Client: The target is a MoaD/ThiS family protein from Planctomycetaceae: MAIVVEIPHAISRYSDEETQVLLAGSTVGEVLAALWERFPKLKTRVLNREGNLHAYLLLFRNDEKLPRVNINEHPLSAGDRLEIVALAEGG

My starting antibody Fv is: VH: QVQLKQSGAELMKPGASVKISCKATGYDFLEYWIEWVKQRPGHGLEWIGEILAYDGSANYNEKFKGKATLTADTSSNTAYMQLSSLTSEDSAVYYCARMNIHRRRDGVSVTLGFWGQGTSVTVSS VL: DIQLTQSPASLSASVGETVTITCRASGNIGNKLAWYQQKQGKSPQLLVYNADNLEDGVPSRFSGSGSGTQYSLKINSLQPEDFGNYYCQHYYFIPLTFGGGTKLELK

Where does it sit?

Consultant: On target strand residues Leu58, Phe60, Glu83, Val85 and Ala86, and surrounding loops, including the Leu87–Gly90 tail. Every structure and outcome here is a computed prediction, not a laboratory measurement. HC and LC mark the antibody's heavy and light chains, each numbered sequentially; other residues are the target's. The parent is the best design so far.

Client: Do HC Y32G, L52S, I101F and V108S improve binding?

Consultant: No, predicted binding is far worse, with no reliable placement. In the parent, HC Leu52 rests against Ala55 and Arg68, HC Ile101 against Leu58 and Lys65, and HC Val108 against Phe60 and Val85. The serines probably sacrifice hydrophobic packing, but no mutation can be singled out.

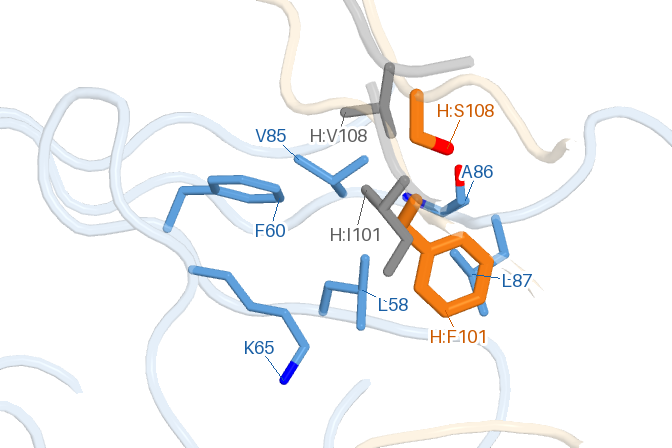
HC I101F and V108S overlaid on the parent's pose near Leu58, Phe60 and Val85, with old side chains gray, new ones orange and target residues blue. Only one of the repeated predictions is pictured each time, with dashes for its possible hydrogen bonds; the discussion ignores those that don't recur across predictions.

Client: Does HC W33F confer improved recognition?

Consultant: Yes, predicted recognition improves, making this the parent. In CDR-H1, phenylalanine gives up tryptophan's hydrogen bond to the Ala55 backbone, but still packs on Ala55 and adds Leu87. LC Tyr91 also gains Ala88. The smaller ring may let the tail settle closer.

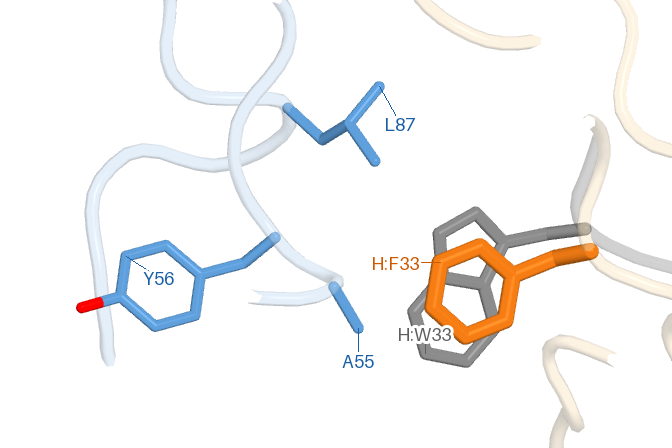
HC W33F beside Ala55, Tyr56 and Leu87.

Client: Are HC M99L, I101V and V108L with LC Y92I deleterious?

Consultant: Yes, they are predicted to be. HC 99 loses Leu87, HC 101 loses Lys65, and HC 108 loses Leu58 and Leu87. LC 92 gives up its packing and backbone hydrogen bond with Glu89. Hydrophobic residues seem not to be interchangeable here.

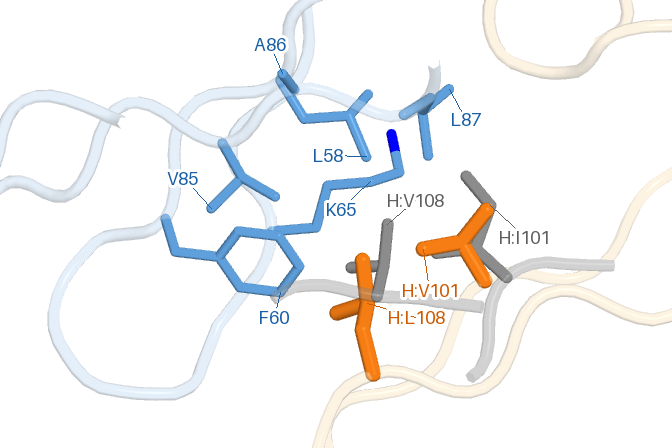
HC V108L and I101V near Leu58, Phe60 and Leu87.

Client: Do HC D55F and S57D with LC Y91T and F93H improve binding?

Consultant: No, modelled binding is much worse, and the pose uncertain. The original HC residues only graze the target, whereas LC Tyr91 packs on Ala88 and LC Phe93 on Glu89 and Gly90. Replacing those CDR-L3 rings could loosen the tail.

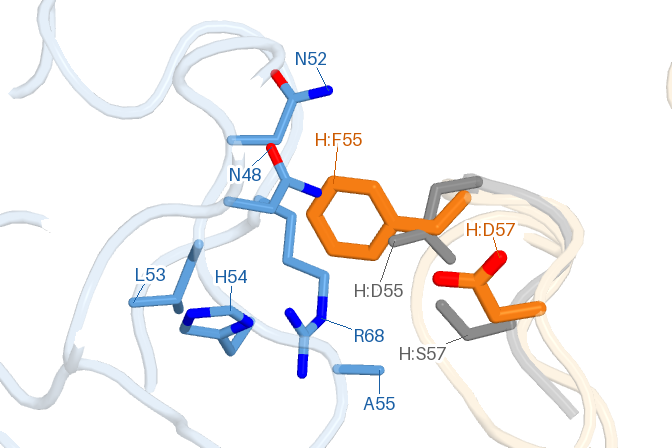
HC D55F and S57D overlaid on the parent's pose near Asn48 and Ala55.

Client: Is recognition better with HC Y54F and V108L plus LC N31G and F93T?

Consultant: No, predicted recognition worsens. Without its hydroxyl, HC 54 keeps its packing but loses the hydrogen bond to Asn52. HC 108 loses Leu58 and LC 93 loses Glu89, while LC 31 has no lasting contact either way. Any of these losses could contribute.

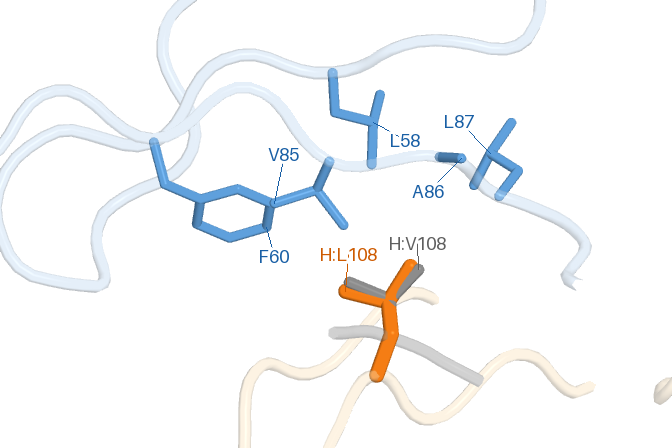
HC V108L near Leu58, Phe60, Val85 and Leu87.

Client: Is LC F93V alone deleterious?

Consultant: Yes, it is predicted to be. The ring lies against Glu89 and Gly90, whereas valine merely brushes Glu89. Elsewhere, HC Ile101 loses Leu87, HC Val108 loses Leu58 and LC Tyr91 loses Ala88. In this parent, the ring may steady neighbouring contacts.

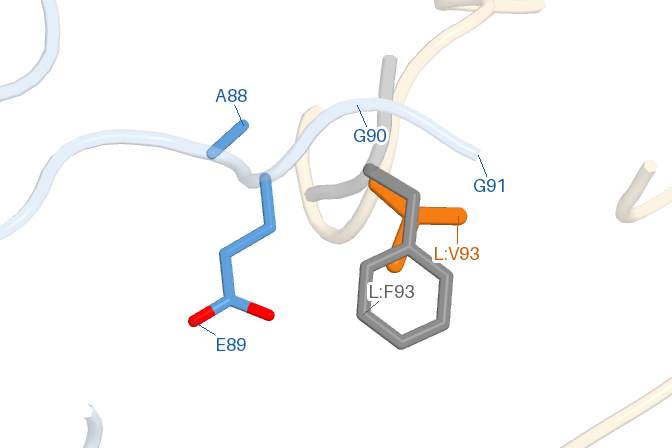
LC F93V beside Glu89 and Gly90.

Client: Do HC L30I and L52E with LC Y92F and F93L improve binding?

Consultant: No, predicted binding falls sharply, leaving no dependable pose. Glutamate puts a charge where HC Leu52 meets Ala55 and Arg68, and both LC rings on Glu89 change. Either could matter.

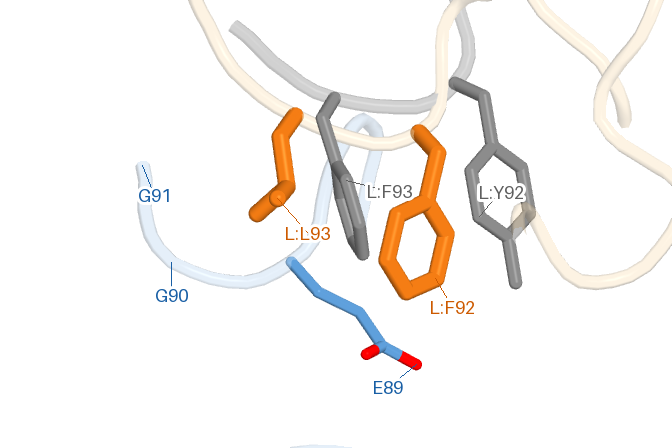
LC Y92F and F93L near Glu89 and Gly90.

Client: Do HC F33G and LC Y91F, Y92W and I94V confer improved recognition?

Consultant: No, modelled recognition is far worse, without a trustworthy placement. Glycine removes the ring covering Ala55 and Leu87, plausibly leaving a gap. The LC mutations beside Ala88–Gly90 may share responsibility.

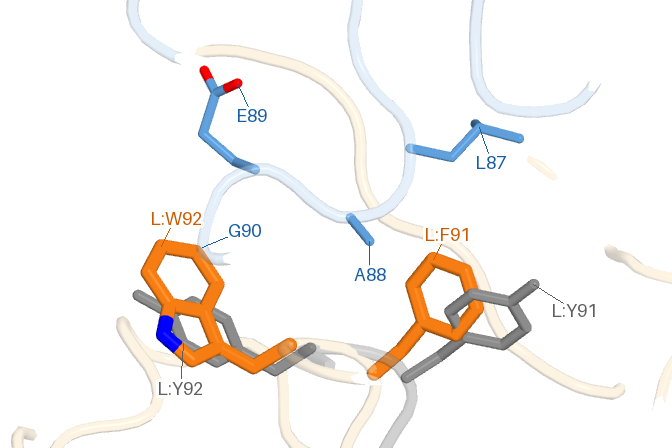
LC Y92W and Y91F along Leu87–Gly90.

Client: Is HC V108L deleterious by itself?

Consultant: Yes, predicted binding weakens. Valine in CDR-H3 touches Leu58, Phe60, Val85 and Leu87; leucine retains only Phe60 and Val85. HC Ile101 also loses Leu87, and LC Tyr91 loses Ala88. This patch seems to suit a compact side chain, which may partly explain rounds 3 and 5.

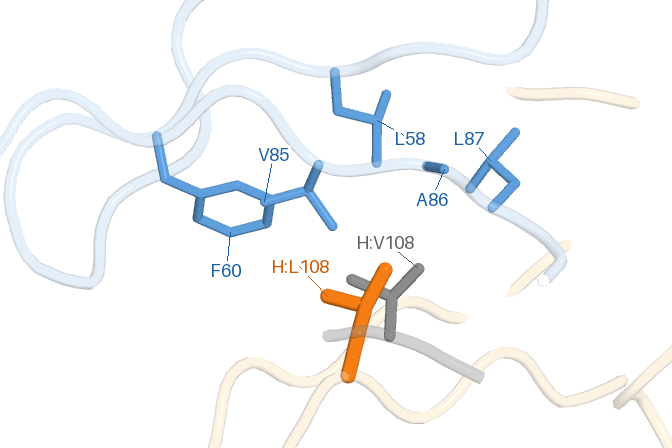
HC V108L beside Leu58, Phe60, Val85 and Leu87.

Client: Do HC F33K, L52I, S57A and I101L improve binding?

Consultant: No, they are expected to make it far worse. HC 33 and 52 both lose Ala55, and HC 101 and 108 lose Leu87. Lysine probably suits this nonpolar spot poorly, and gains elsewhere, including HC Tyr32 against Lys65, do not compensate.

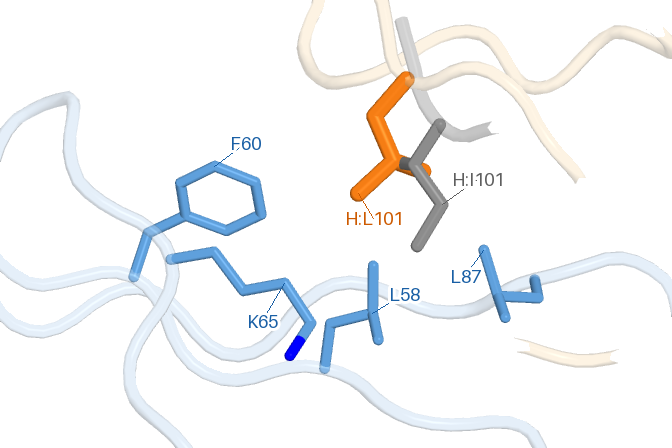
HC I101L near Leu58, Lys65 and Leu87.

Client: Is recognition better with HC D55N and S57G plus LC Y91V and Y92N?

Consultant: No, predicted recognition declines. LC 91 loses Ala88, and LC 92 loses its packing and backbone bond with Glu89. HC Glu50 gains a hydrogen bond to Tyr56, but the smaller LC residues apparently hold the tail less well.

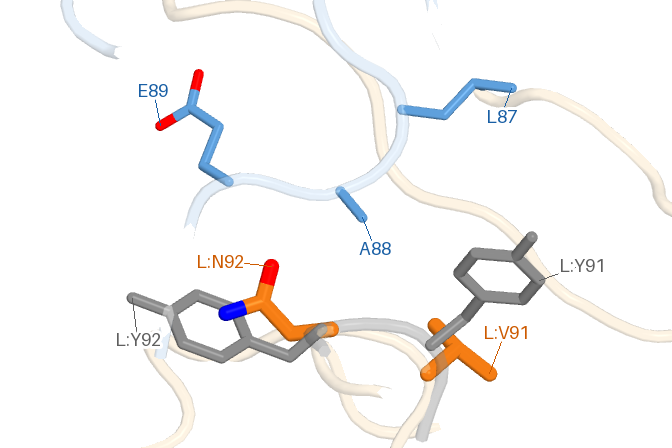
LC Y92N and Y91V near Leu87, Ala88 and Glu89.

Client: Are HC N100D, I101V and R103K with LC I94T deleterious?

Consultant: No, they are predicted to be advantageous, and become the parent. HC Lys103 keeps arginine's Phe60 packing and salt bridges to Asp63 and Glu83, and adds packing on Asp63. HC Phe33 gains Tyr56, while HC Val101 retains only Leu58. HC Asp100 has no stable contact and LC Thr94 skims Ala88. Lysine may fit the acidic pair better, but the credit belongs to the set.

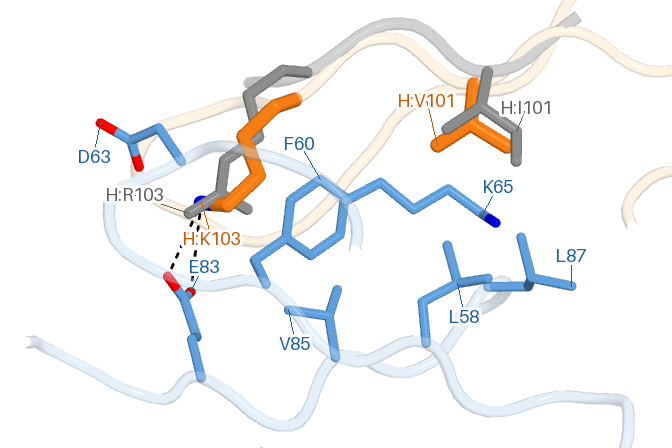
HC R103K and I101V near Leu58, Phe60, Asp63 and Glu83.

Client: Do HC L52M and V108I with LC Y92L and F93V improve binding?

Consultant: No, predicted binding is much worse. HC 52 loses Arg68, HC 108 keeps only Val85, and LC 92 and 93 slip off the tail, despite a new salt bridge from HC Glu31 to Arg68. Enlarging HC 108 again looks unhelpful, though isoleucine is not tested alone.

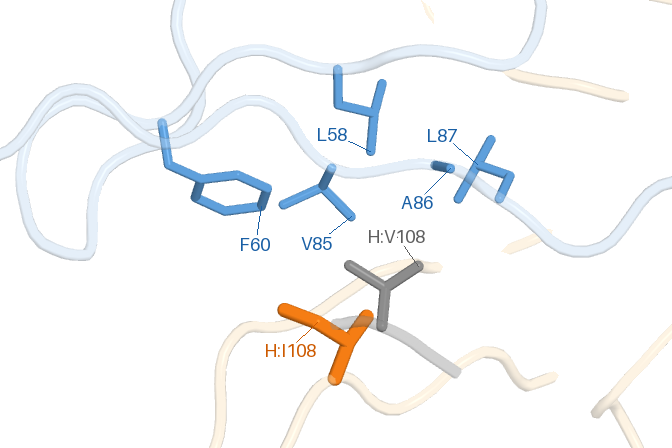
HC V108I near Phe60, Val85 and Leu87.

Client: Do HC F33W and M99L with LC K32R and F93V confer improved recognition?

Consultant: No, modelled recognition worsens. Tryptophan restores the Ala55 backbone bond, and LC Arg32 adds a salt bridge to Glu89 and a bond to the Leu87 backbone. However, HC Val108 loses Phe60 and Leu87, and LC 93 loses its packing. The polar gains apparently cannot offset that.

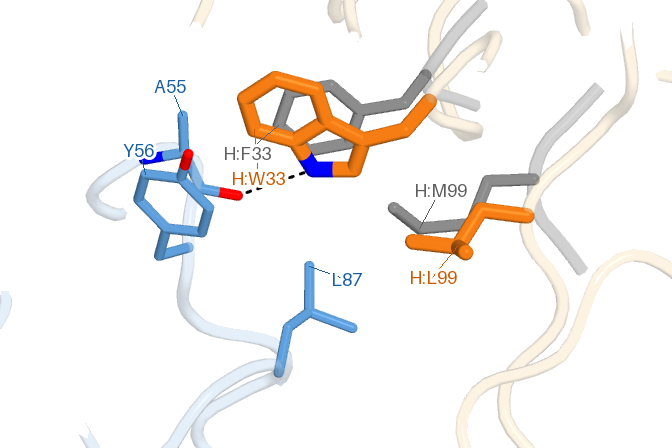
HC F33W and M99L beside Ala55, Tyr56 and Leu87.

Client: Is HC H102S deleterious?

Consultant: Yes, severely, in the prediction. Neither residue contacts the target consistently, so direct contacts do not explain it. Yet HC Glu31 loses its Lys65 salt bridge, HC Met99 loses Leu87 and HC Val108 loses Phe60. Histidine may support the shape of CDR-H3.

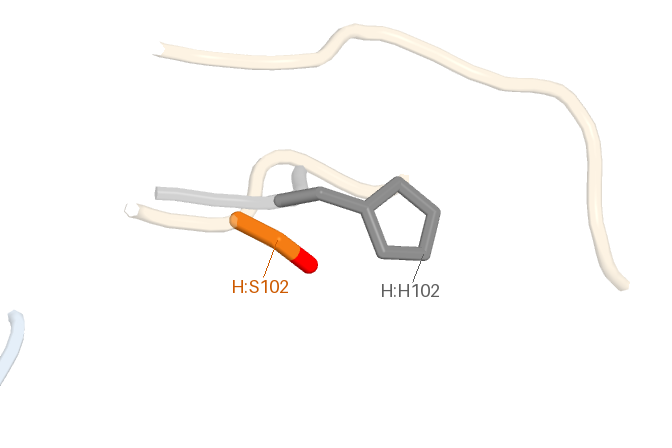
HC H102S, with no target residue near enough to draw.

Client: Do HC N59R, M99L and V101N with LC Y92I improve binding?

Consultant: No, expected binding is far worse. HC Arg59 gains Tyr56 packing and an Ala88 backbone bond, and LC Thr94 bonds to the tail's backbone. But HC 99 loses Leu87, LC 92 loses its Glu89 bond, and salt bridges to Lys65 and Asp63 disappear. HC Asn101 also puts a polar group against Leu58, probably a poor match.

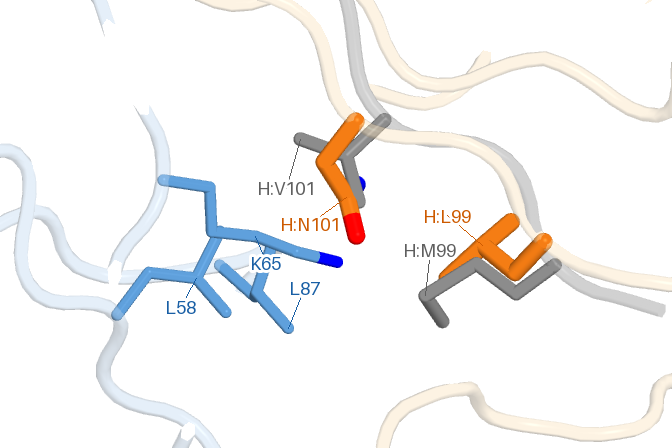
HC V101N and M99L near Leu58, Lys65 and Leu87.

Client: Does LC F93V alone improve recognition in this parent?

Consultant: No, predicted recognition is about the same, so the parent stays. Valine loses Gly90 but packs on Glu89, without round 6's wider losses. The ring's value evidently depends on the surrounding sequence.

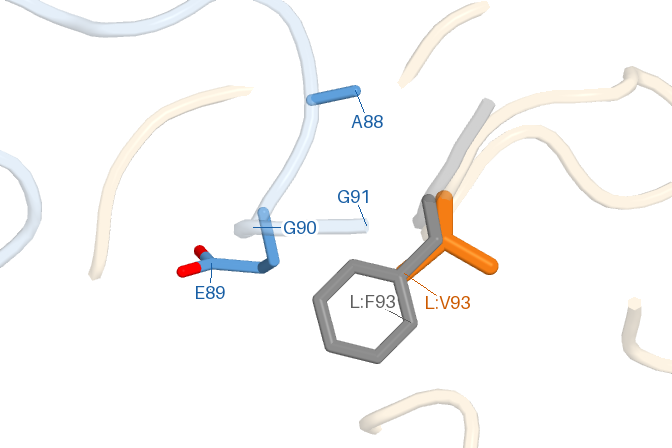
LC F93V along Ala88–Gly91.

Client: Which design is best overall?

Consultant: Round 12's, carrying HC W33F, N100D, I101V and R103K with LC I94T. Its modelled interface is confident, and its predicted binding far better than the start's.

Its sequence is: VH: QVQLKQSGAELMKPGASVKISCKATGYDFLEYFIEWVKQRPGHGLEWIGEILAYDGSANYNEKFKGKATLTADTSSNTAYMQLSSLTSEDSAVYYCARMDVHKRRDGVSVTLGFWGQGTSVTVSS VL: DIQLTQSPASLSASVGETVTITCRASGNIGNKLAWYQQKQGKSPQLLVYNADNLEDGVPSRFSGSGSGTQYSLKINSLQPEDFGNYYCQHYYFTPLTFGGGTKLELK

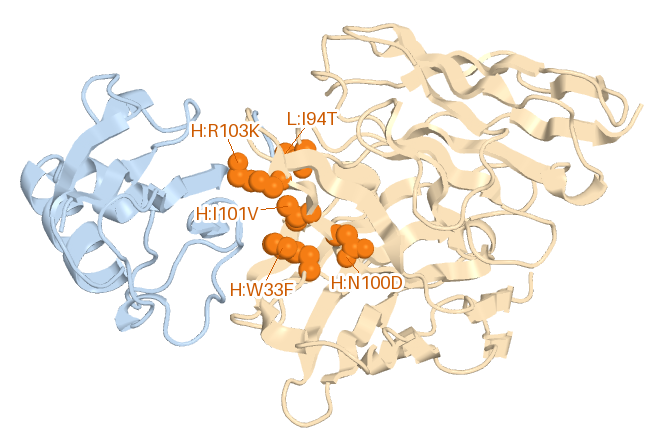
The final complex, with the target pale blue, the antibody pale orange and side chains differing from the start as orange spheres.

Client: What does this target want from a binder?

Consultant: The predictions favor close nonpolar packing over Leu58, Phe60, Val85 and Leu87: valine at HC 108, phenylalanine rather than tryptophan at HC 33, and, less certainly, HC Met99 and Val101.

Around that patch, the best design pairs a positive HC 103 with Asp63 and Glu83, and HC Glu31 with Lys65. HC Leu52 covers Ala55 and Arg68, while HC Tyr54 and Glu50 hydrogen-bond to Asn52 and Tyr56. LC Tyr91 and Tyr92 hold the tail, with LC 93 tolerating valine in the final background. Evidence for most of these comes from contacts or grouped mutations.

The predictions disfavor enlarging HC 108, trading packing for extra polar bonds, and replacing HC His102 with serine, even though it makes no steady contact with the target.